Mutants of a nanobody against a Kineococcus PKD domain-containing protein

The starting design is a nanobody (VHH) that sits against a PKD domain-containing protein from Kineococcus, almost entirely through its CDR3 loop. All structures here are computed predictions, and all outcomes come from assessing their interfaces rather than from measurement.

Target: MLLPVVTASDLRRLPLSGGLPAVQPGSGRVGINVPVNVYARAEPLTVSATVLGFPVRIRATPVSYTWDFGDGASLGPTRDPGAPYPRMRTTHTYARPGTYAVSLSTTYAGEYSVAGGEWLDIQGTVAVESSPVDLTALAATNVLVAP

Starting design: AVQLQASGGGFVQPGGSLRLSCAASGFTSDNDIDGWFRQAPGKEREFVSAILRSDGSTYYADSVKGRFTISRDNSKNTVYLQMNSLRAEDTATYYCARARKYGGLVVFHYLYYSVWGQGTQVTVSS

Computed backbone of the complex, before any changes:
Amino acid sequence: MLLPVVTASDLRRLPLSGGLPAVQPGSGRVGINVPVNVYARAEPLTVSATVLGFPVRIRATPVSYTWDFGDGASLGPTRDPGAPYPRMRTTHTYARPGTYAVSLSTTYAGEYSVAGGEWLDIQGTVAVESSPVDLTALAATNVLVAP
Amino acid sequence: AVQLQASGGGFVQPGGSLRLSCAASGFTSDNDIDGWFRQAPGKEREFVSAILRSDGSTYYADSVKGRFTISRDNSKNTVYLQMNSLRAEDTATYYCARARKYGGLVVFHYLYYSVWGQGTQVTVSS
């Protein structure tokens, strides 16, 4: 008898988030040369399922993050999801005024258990892209950051 | 496009029974998964039951096993949920939903389901 194998293709079918990126200041408006804080809110997802009629549980865990800041710069892949202010561990500074699209790619590793058995690794990983978050960089000398 | 319409909710005493119906219009496929979900106020939508069109296999959340029965009438394109031995904790808005089966994978998480009916309220109270 052959037990089912859960694959990266199966992992991709799960409703995985792109990491729920957050940007501070929350207004989405920042002065040039002022750090913008970014962080991810991806959470592990465990689902019950069947594969080829066998009951399985599948567990997807965020394992790395890659930021695209929309200005040609990127950060990652990193295992650090960042943090909200004041622990700004993942930041970016825009040198020019403009509107930029910030996006996050979150990579998930998976595990599965067949019929309550031991957890086994899924071969490979799945990267999921977030919707972009718009940011406006301003050349103004008195940039106000709304709460 | 597929449209789903749930009905049959109501007030019932503990220990009572209700039968929910989910009428579908539009195209159906042997790869369709028909599911029931419920949501109590302040809680996430949770899986109740599913039936596969391909082979008629049924699945139930542990909290409803032995009390609820899902069934399908293909001639009416309608899925039913017979709810017996109802308890106060079964009080929720009940939703029917549809997903596509891909390969051998069937997922019971509500985010996997793409087509949803309007909810029908079930209230179990003394």
């Amino acid at each position: 008898m052959l037990l089912p194998v859960v694959t990266a293709s199966d992992l991709r079918r799960l409703p995985l988030s792109g990491g729920l990126p957050a940007v501070q200041p929350g207004s989405g408006r920042v002065g040039i040369n002022v750090p913008v804080n970014v962080y991810a809110r991806a959470e592990p997802l465990t689902v019950s399922a069947t594969v080829l009629g066998f009951p399985v549980r599948i567990r997807a865990t965020p394992v790395s993050y890659t930021w695209d800041f929309g200005d040609g710069a990127s950060l990652g892949p990193t295992r650090d999801p960042g943090a909200p202010y004041p622990r700004m561990r993942t930041t970016h500074t825009y040198a020019r005024p403009g509107t930029y699209a910030v996006s996050l790619s979150t990579t998930y590793a998976g595990e599965y258990s067949v019929a309550g058995g031991e957890w086994l690794d899924i071969q490979g990983t799945v990267a999921v892209e977030s919707s972009p978050v718009d940011l406006t960089a301003l050349a103004a000398t008195n940039v106000l950051v709304a709460p | 496009a597929v449209q789903l319409q749930a009905s049959g909710g109501g007030f019932v005493q503990p220990g009572g029974s209700l039968r929910l119906s989910c009428a579908a219009s539009g195209f159906t496929s042997d790869n369709d998964i028909d599911g029931w979900f419920r949501q109590a106020p302040g809680k996430e939508r949770e899986f109740v039951s599913a039936i596969l069109r391909s082979d008629g296999s049924t699945y139930y959340a542990d909290s409803v096993k032995g009390r609820f029965t899902i069934s399908r009438d293909n001639s009416k394109n309608t899925v039913y949920l017979q709810m017996n031995s109802l308890r106060a904790e079964d009080t929720a808005t009940y939703y029917c939903a549809r997903a596509r089966k891909y390969g051998g994978l069937v997922v019971f998480h509500y985010l996997y389901y793409s087509v949803w009916g309007q909810g029908t309220q079930v209230t179990v109270s003394s």

Each chain is numbered sequentially, with no antibody scheme. CDR3 runs alongside a target strand and the loop after it, where the binder's Phe108, Val106 and Gly104 form backbone hydrogen bonds with the target's Ser48, Thr50 and Leu52, respectively. Phe108 also lies across target residues Ser48, Ala49 and Thr50, and Tyr59 of CDR2 rests on Thr50 too. The binder's Val107 and His109 meet target Val47. Off the strand, the binder's Leu105 and Tyr102 lean on the target's helical Asp10 and Arg13, while Val107 and Leu111 touch target loop residues Leu14 and Pro15.

Each mutant is made from, and compared with, the parent sequence, meaning the best design so far.

1. What does L111F, in CDR3, do to the design? Result: It is expected to reduce affinity sharply. Leu111 rests on the target's Pro15, but with phenylalanine the model finds no reliable placement for the nanobody. Aromatic rings often stack well on proline, so the difficulty may be the ring's size or shape at this site.

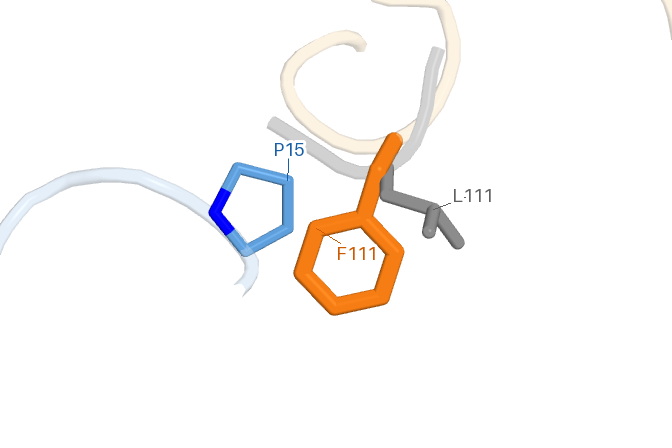
L111F beside target Pro15, with the old side chain in gray, the new one in orange and the target in blue. Dashes in these pictures mark polar contacts in a single prediction; some don't hold up in repeat predictions, and the text doesn't count them.

2. How does G104S, which adds a small polar side chain to CDR3, fare? Result: The mutant is a far better predicted binder and becomes the parent sequence. Gly104 holds the target's Leu52 only backbone to backbone. Serine offers its hydroxyl to the Leu52 backbone and also packs against that residue, a combination that probably explains the gain.

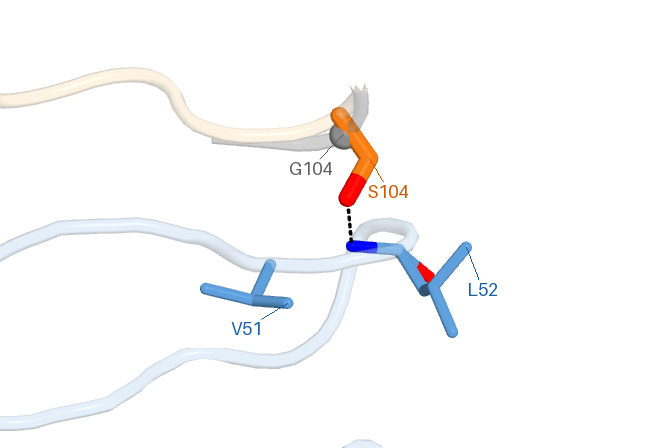
G104S with target Val51 and Leu52.

3. What if the same position turns hydrophobic, with S104I? Result: The mutation is predicted to be very harmful. Serine's hydrogen bond and packing at target Leu52 give way to an uncertain complex. Isoleucine has no hydroxyl and is bulkier, and either difference could be responsible.

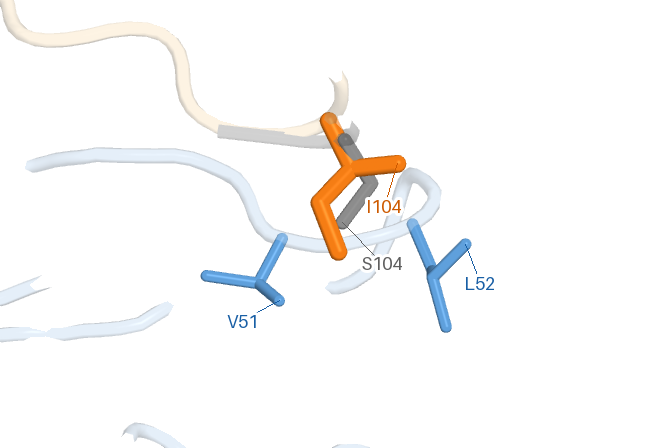
S104I with target Val51 and Leu52.

4. What follows from V106F, midway along the paired stretch of CDR3? Result: This mutant is much less likely to bind, by the model. Val106 pairs its backbone with the target's Thr50, whereas the mutant cannot be placed with confidence. Phenylalanine has the same backbone groups, so its large ring presumably disturbs the fit that lets the chains pair.

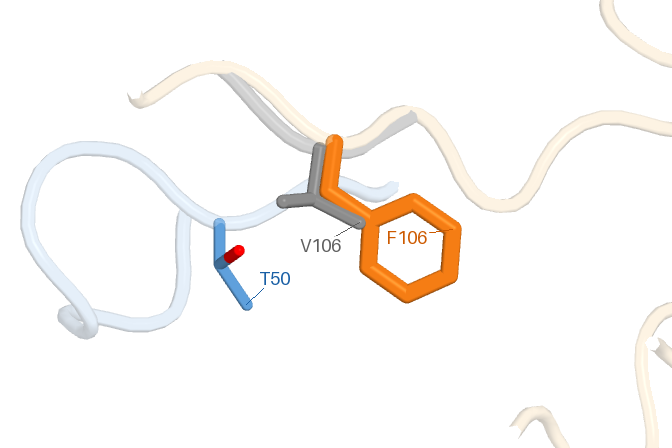
V106F with target Thr50.

5. How does a long, positively charged side chain behave in S104R? Result: The mutant underperforms in silico. Arginine forms a salt bridge with target Asp10, bonds to the backbone of target Val5 and packs against target Val51 and Leu52. However, serine's hydrogen bond to Leu52 disappears, and the binder's Leu105 and Tyr112 both lose the contact they have with target Arg13 in the parent sequence. These losses seem to outweigh the new interactions.

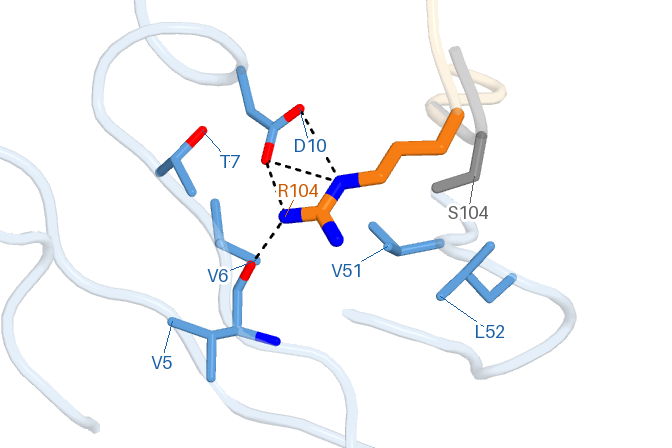
S104R with target residues including Val5, Asp10, Val51 and Leu52.

6. What about an amide there, with S104N? Result: It is expected to reduce affinity. Asparagine still touches target Leu52, but the hydrogen bond reverts to the backbone-to-backbone kind, and the binder's Leu105 loses target Arg13. Polarity alone appears insufficient, and the reach of a short hydroxyl side chain may be what matters.

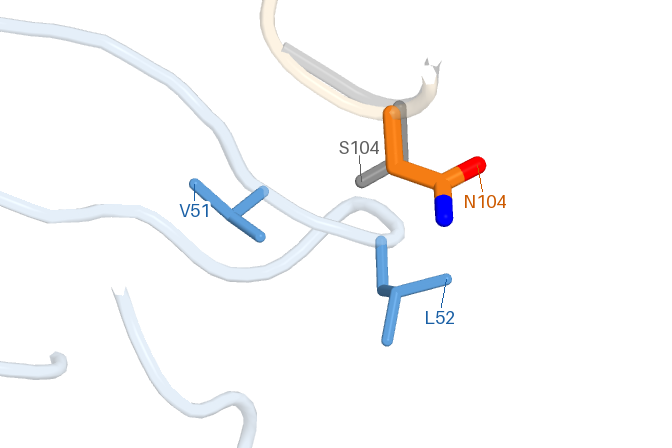
S104N with target Val51 and Leu52.

7. In CDR2, what is the effect of Y59P? Result: The mutant is a poorer predicted binder. Tyr59 lies against the target's Thr50, while proline makes no lasting contact with the target. The binder's Ser104 gains a backbone hydrogen bond with target Leu52, apparently too little to offset the missing ring or any strain that proline introduces.

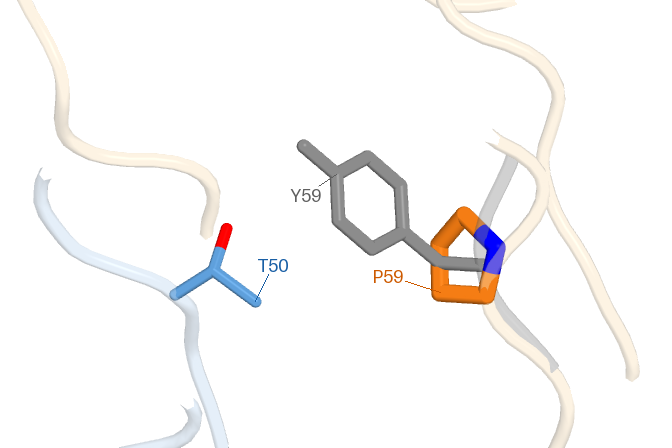
Y59P with target Thr50.

8. Back in CDR3, what does L105S do? Result: It is predicted to be strongly harmful. Leu105 nestles against Asp10 and Arg13 of the target's helix, and with serine no dependable complex emerges. Even charged residues have carbon segments to pack against, and serine is probably too short and polar to cover them.

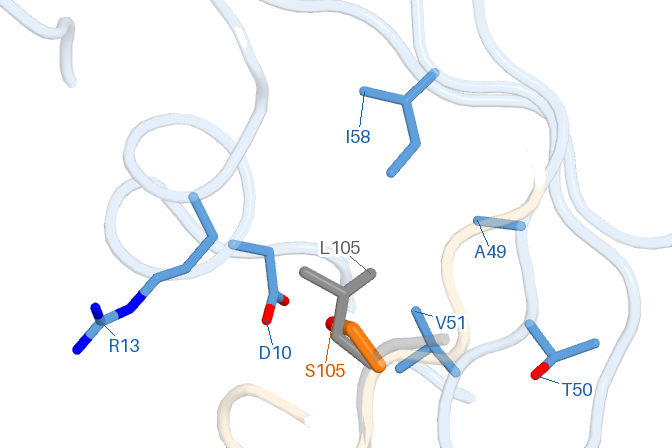
L105S laid onto the parent sequence's pose, with target residues including Asp10, Arg13, Val51 and Ile58.

9. How do V107F and H109L fare together in CDR3? Result: The pair underperforms by a wide margin in silico. In the parent sequence, Val107 touches target Leu14 and Val47, and His109 touches Val47 as well. The mutant's binding position is unresolved. Phenylalanine may crowd the space between the target's loop and strand, but neither mutation is tested alone, so neither can take the blame.

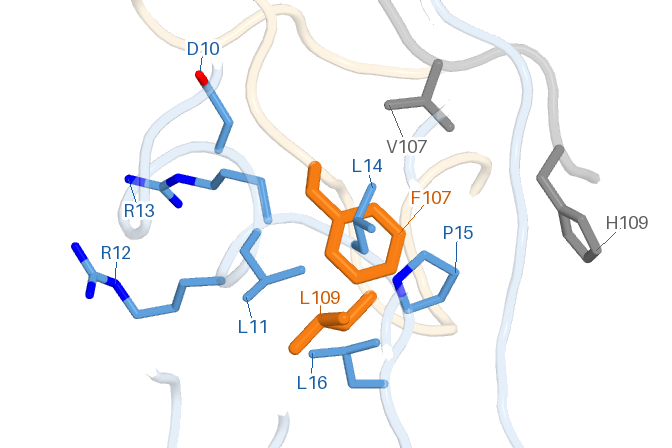
V107F and H109L laid onto the parent sequence's pose, with target Asp10 through Leu16.

10. What comes of combining Y59F in CDR2 with L111I in CDR3? Result: The model makes this mutant far less likely to bind. Tyr59 and Leu111 contact target Thr50 and Pro15, respectively, but the mutant yields no trustworthy arrangement. One mutation removes a hydroxyl and the other moves a branch point. Fine details evidently matter at one or both sites, though the contacts do not show which.

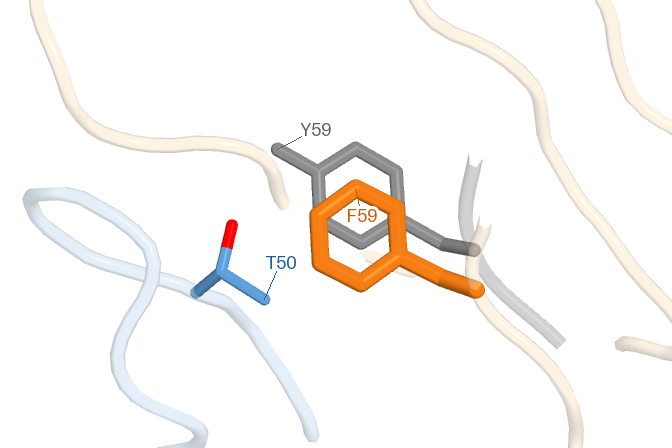
Y59F with target Thr50.

11. What happens with Y102H and V106K, both in CDR3? Result: Together they are expected to reduce affinity greatly. Tyr102 leans on target Arg13 and Val106 pairs with target Thr50, while the mutant has no well-defined pose. Histidine offers less packing surface, and lysine favors a strand less than valine does. Either could contribute, and their effects cannot be separated.

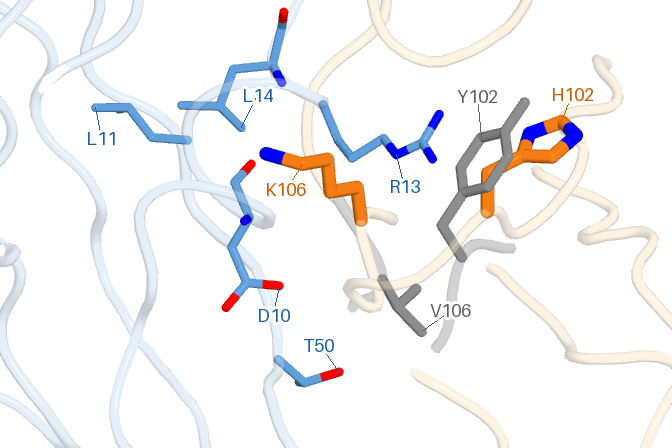
Y102H and V106K laid onto the parent sequence's pose, with target residues including Asp10, Arg13 and Thr50.

12. How does CDR3 respond to S104T with Y112W? Result: The mutant outperforms in silico, and both mutations pass into the parent sequence. Threonine keeps serine's hydrogen bond and packing at target Leu52, consistent with a preference for a small hydroxyl side chain. Where Tyr112 rests against target Arg13, tryptophan forms a hydrogen bond to that residue's backbone, presumably through its ring NH. The gain could come from either mutation or both.

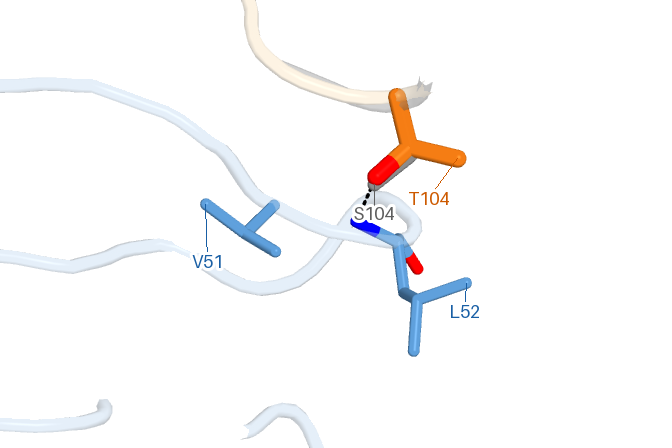
S104T with target Val51 and Leu52.

13. What does removing a CDR3 side chain with L105G do? Result: The mutant is a far poorer predicted binder. Leu105 contacts target Asp10 in the current parent sequence, and with glycine the model cannot settle on a complex. As with serine here, lost nonpolar bulk is a likely cause, and glycine may also loosen the loop.

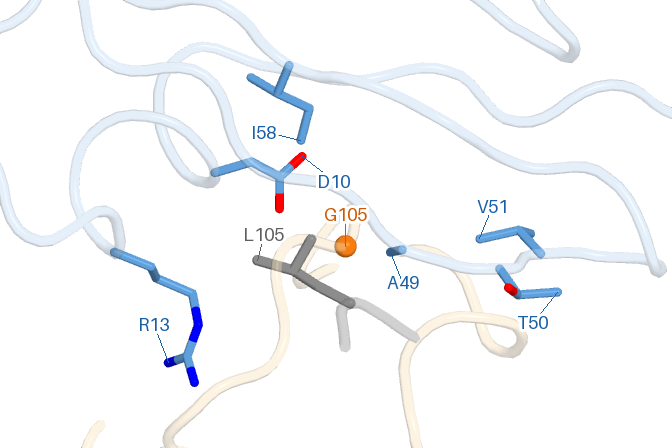
L105G with target residues including Asp10, Arg13, Val51 and Ile58.

14. How does a larger ring in CDR3 fare, with H109W? Result: The mutation is predicted to be highly harmful. His109 sits on Val47 of the target strand, whereas the tryptophan mutant lacks a convincing placement. The double ring may not fit where histidine does.

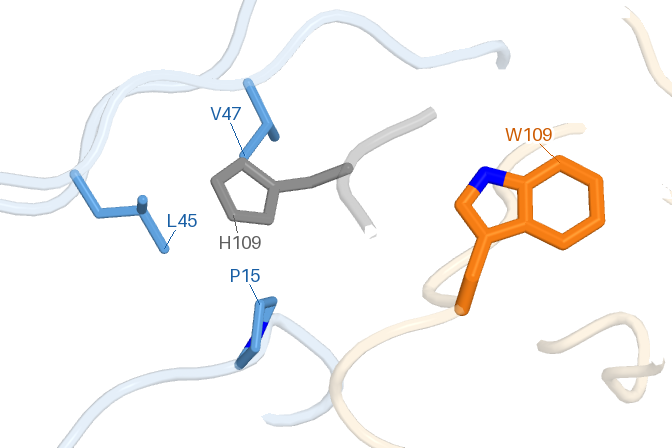
H109W laid onto the parent sequence's pose, with target Pro15, Leu45 and Val47.

15. What is the effect of I33V, which trims one carbon from a CDR1 side chain? Result: It is expected to enhance affinity and is carried forward. Neither isoleucine nor valine touches the target consistently, so direct contacts do not explain the gain. An indirect effect on how the binder's loops sit is possible.

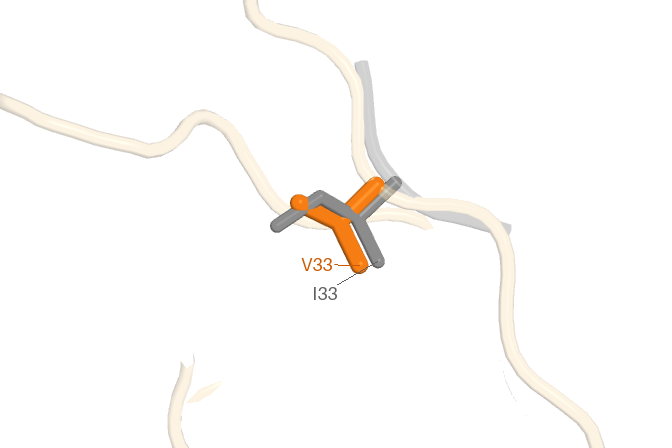
I33V, with no target residue near enough to be drawn.

The best design overall is mutant 15, a far better predicted binder than the start, with a confidently modelled interface. It differs from the start by I33V, G104T and Y112W.

Final design: AVQLQASGGGFVQPGGSLRLSCAASGFTSDNDVDGWFRQAPGKEREFVSAILRSDGSTYYADSVKGRFTISRDNSKNTVYLQMNSLRAEDTATYYCARARKYGTLVVFHYLWYSVWGQGTQVTVSS

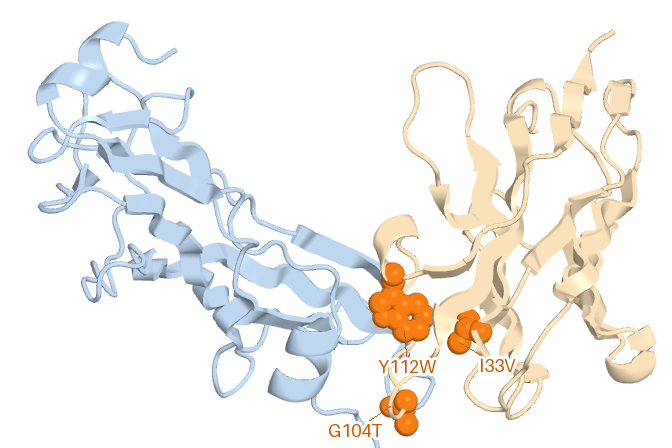
The whole final complex, with the target in pale blue, the binder in pale orange and the side chains from I33V, G104T and Y112W as orange spheres.

For this target, the predictions favor an extended CDR3 whose backbone pairs with target Ser48 and Thr50 through Phe108 and Val106, with the rings of Phe108 and Tyr59 covering that strand. At binder position 104 they favor serine or threonine, whose hydroxyl can reach the backbone of target Leu52, over glycine, asparagine, arginine or isoleucine. Against the target's Asp10 and Arg13, they favor leucine's nonpolar bulk at 105. The top design also meets Arg13 with Tyr102 and Trp112, though neither is tested alone, and has valine at 33, away from the interface.

The predictions disfavor shrinking Leu105, putting proline at 59, and placing larger aromatic rings at 106, 109 or 111, and possibly at 107. Those four positions do best in the model with the moderate side chains they start with: Val106, Val107, His109 and Leu111.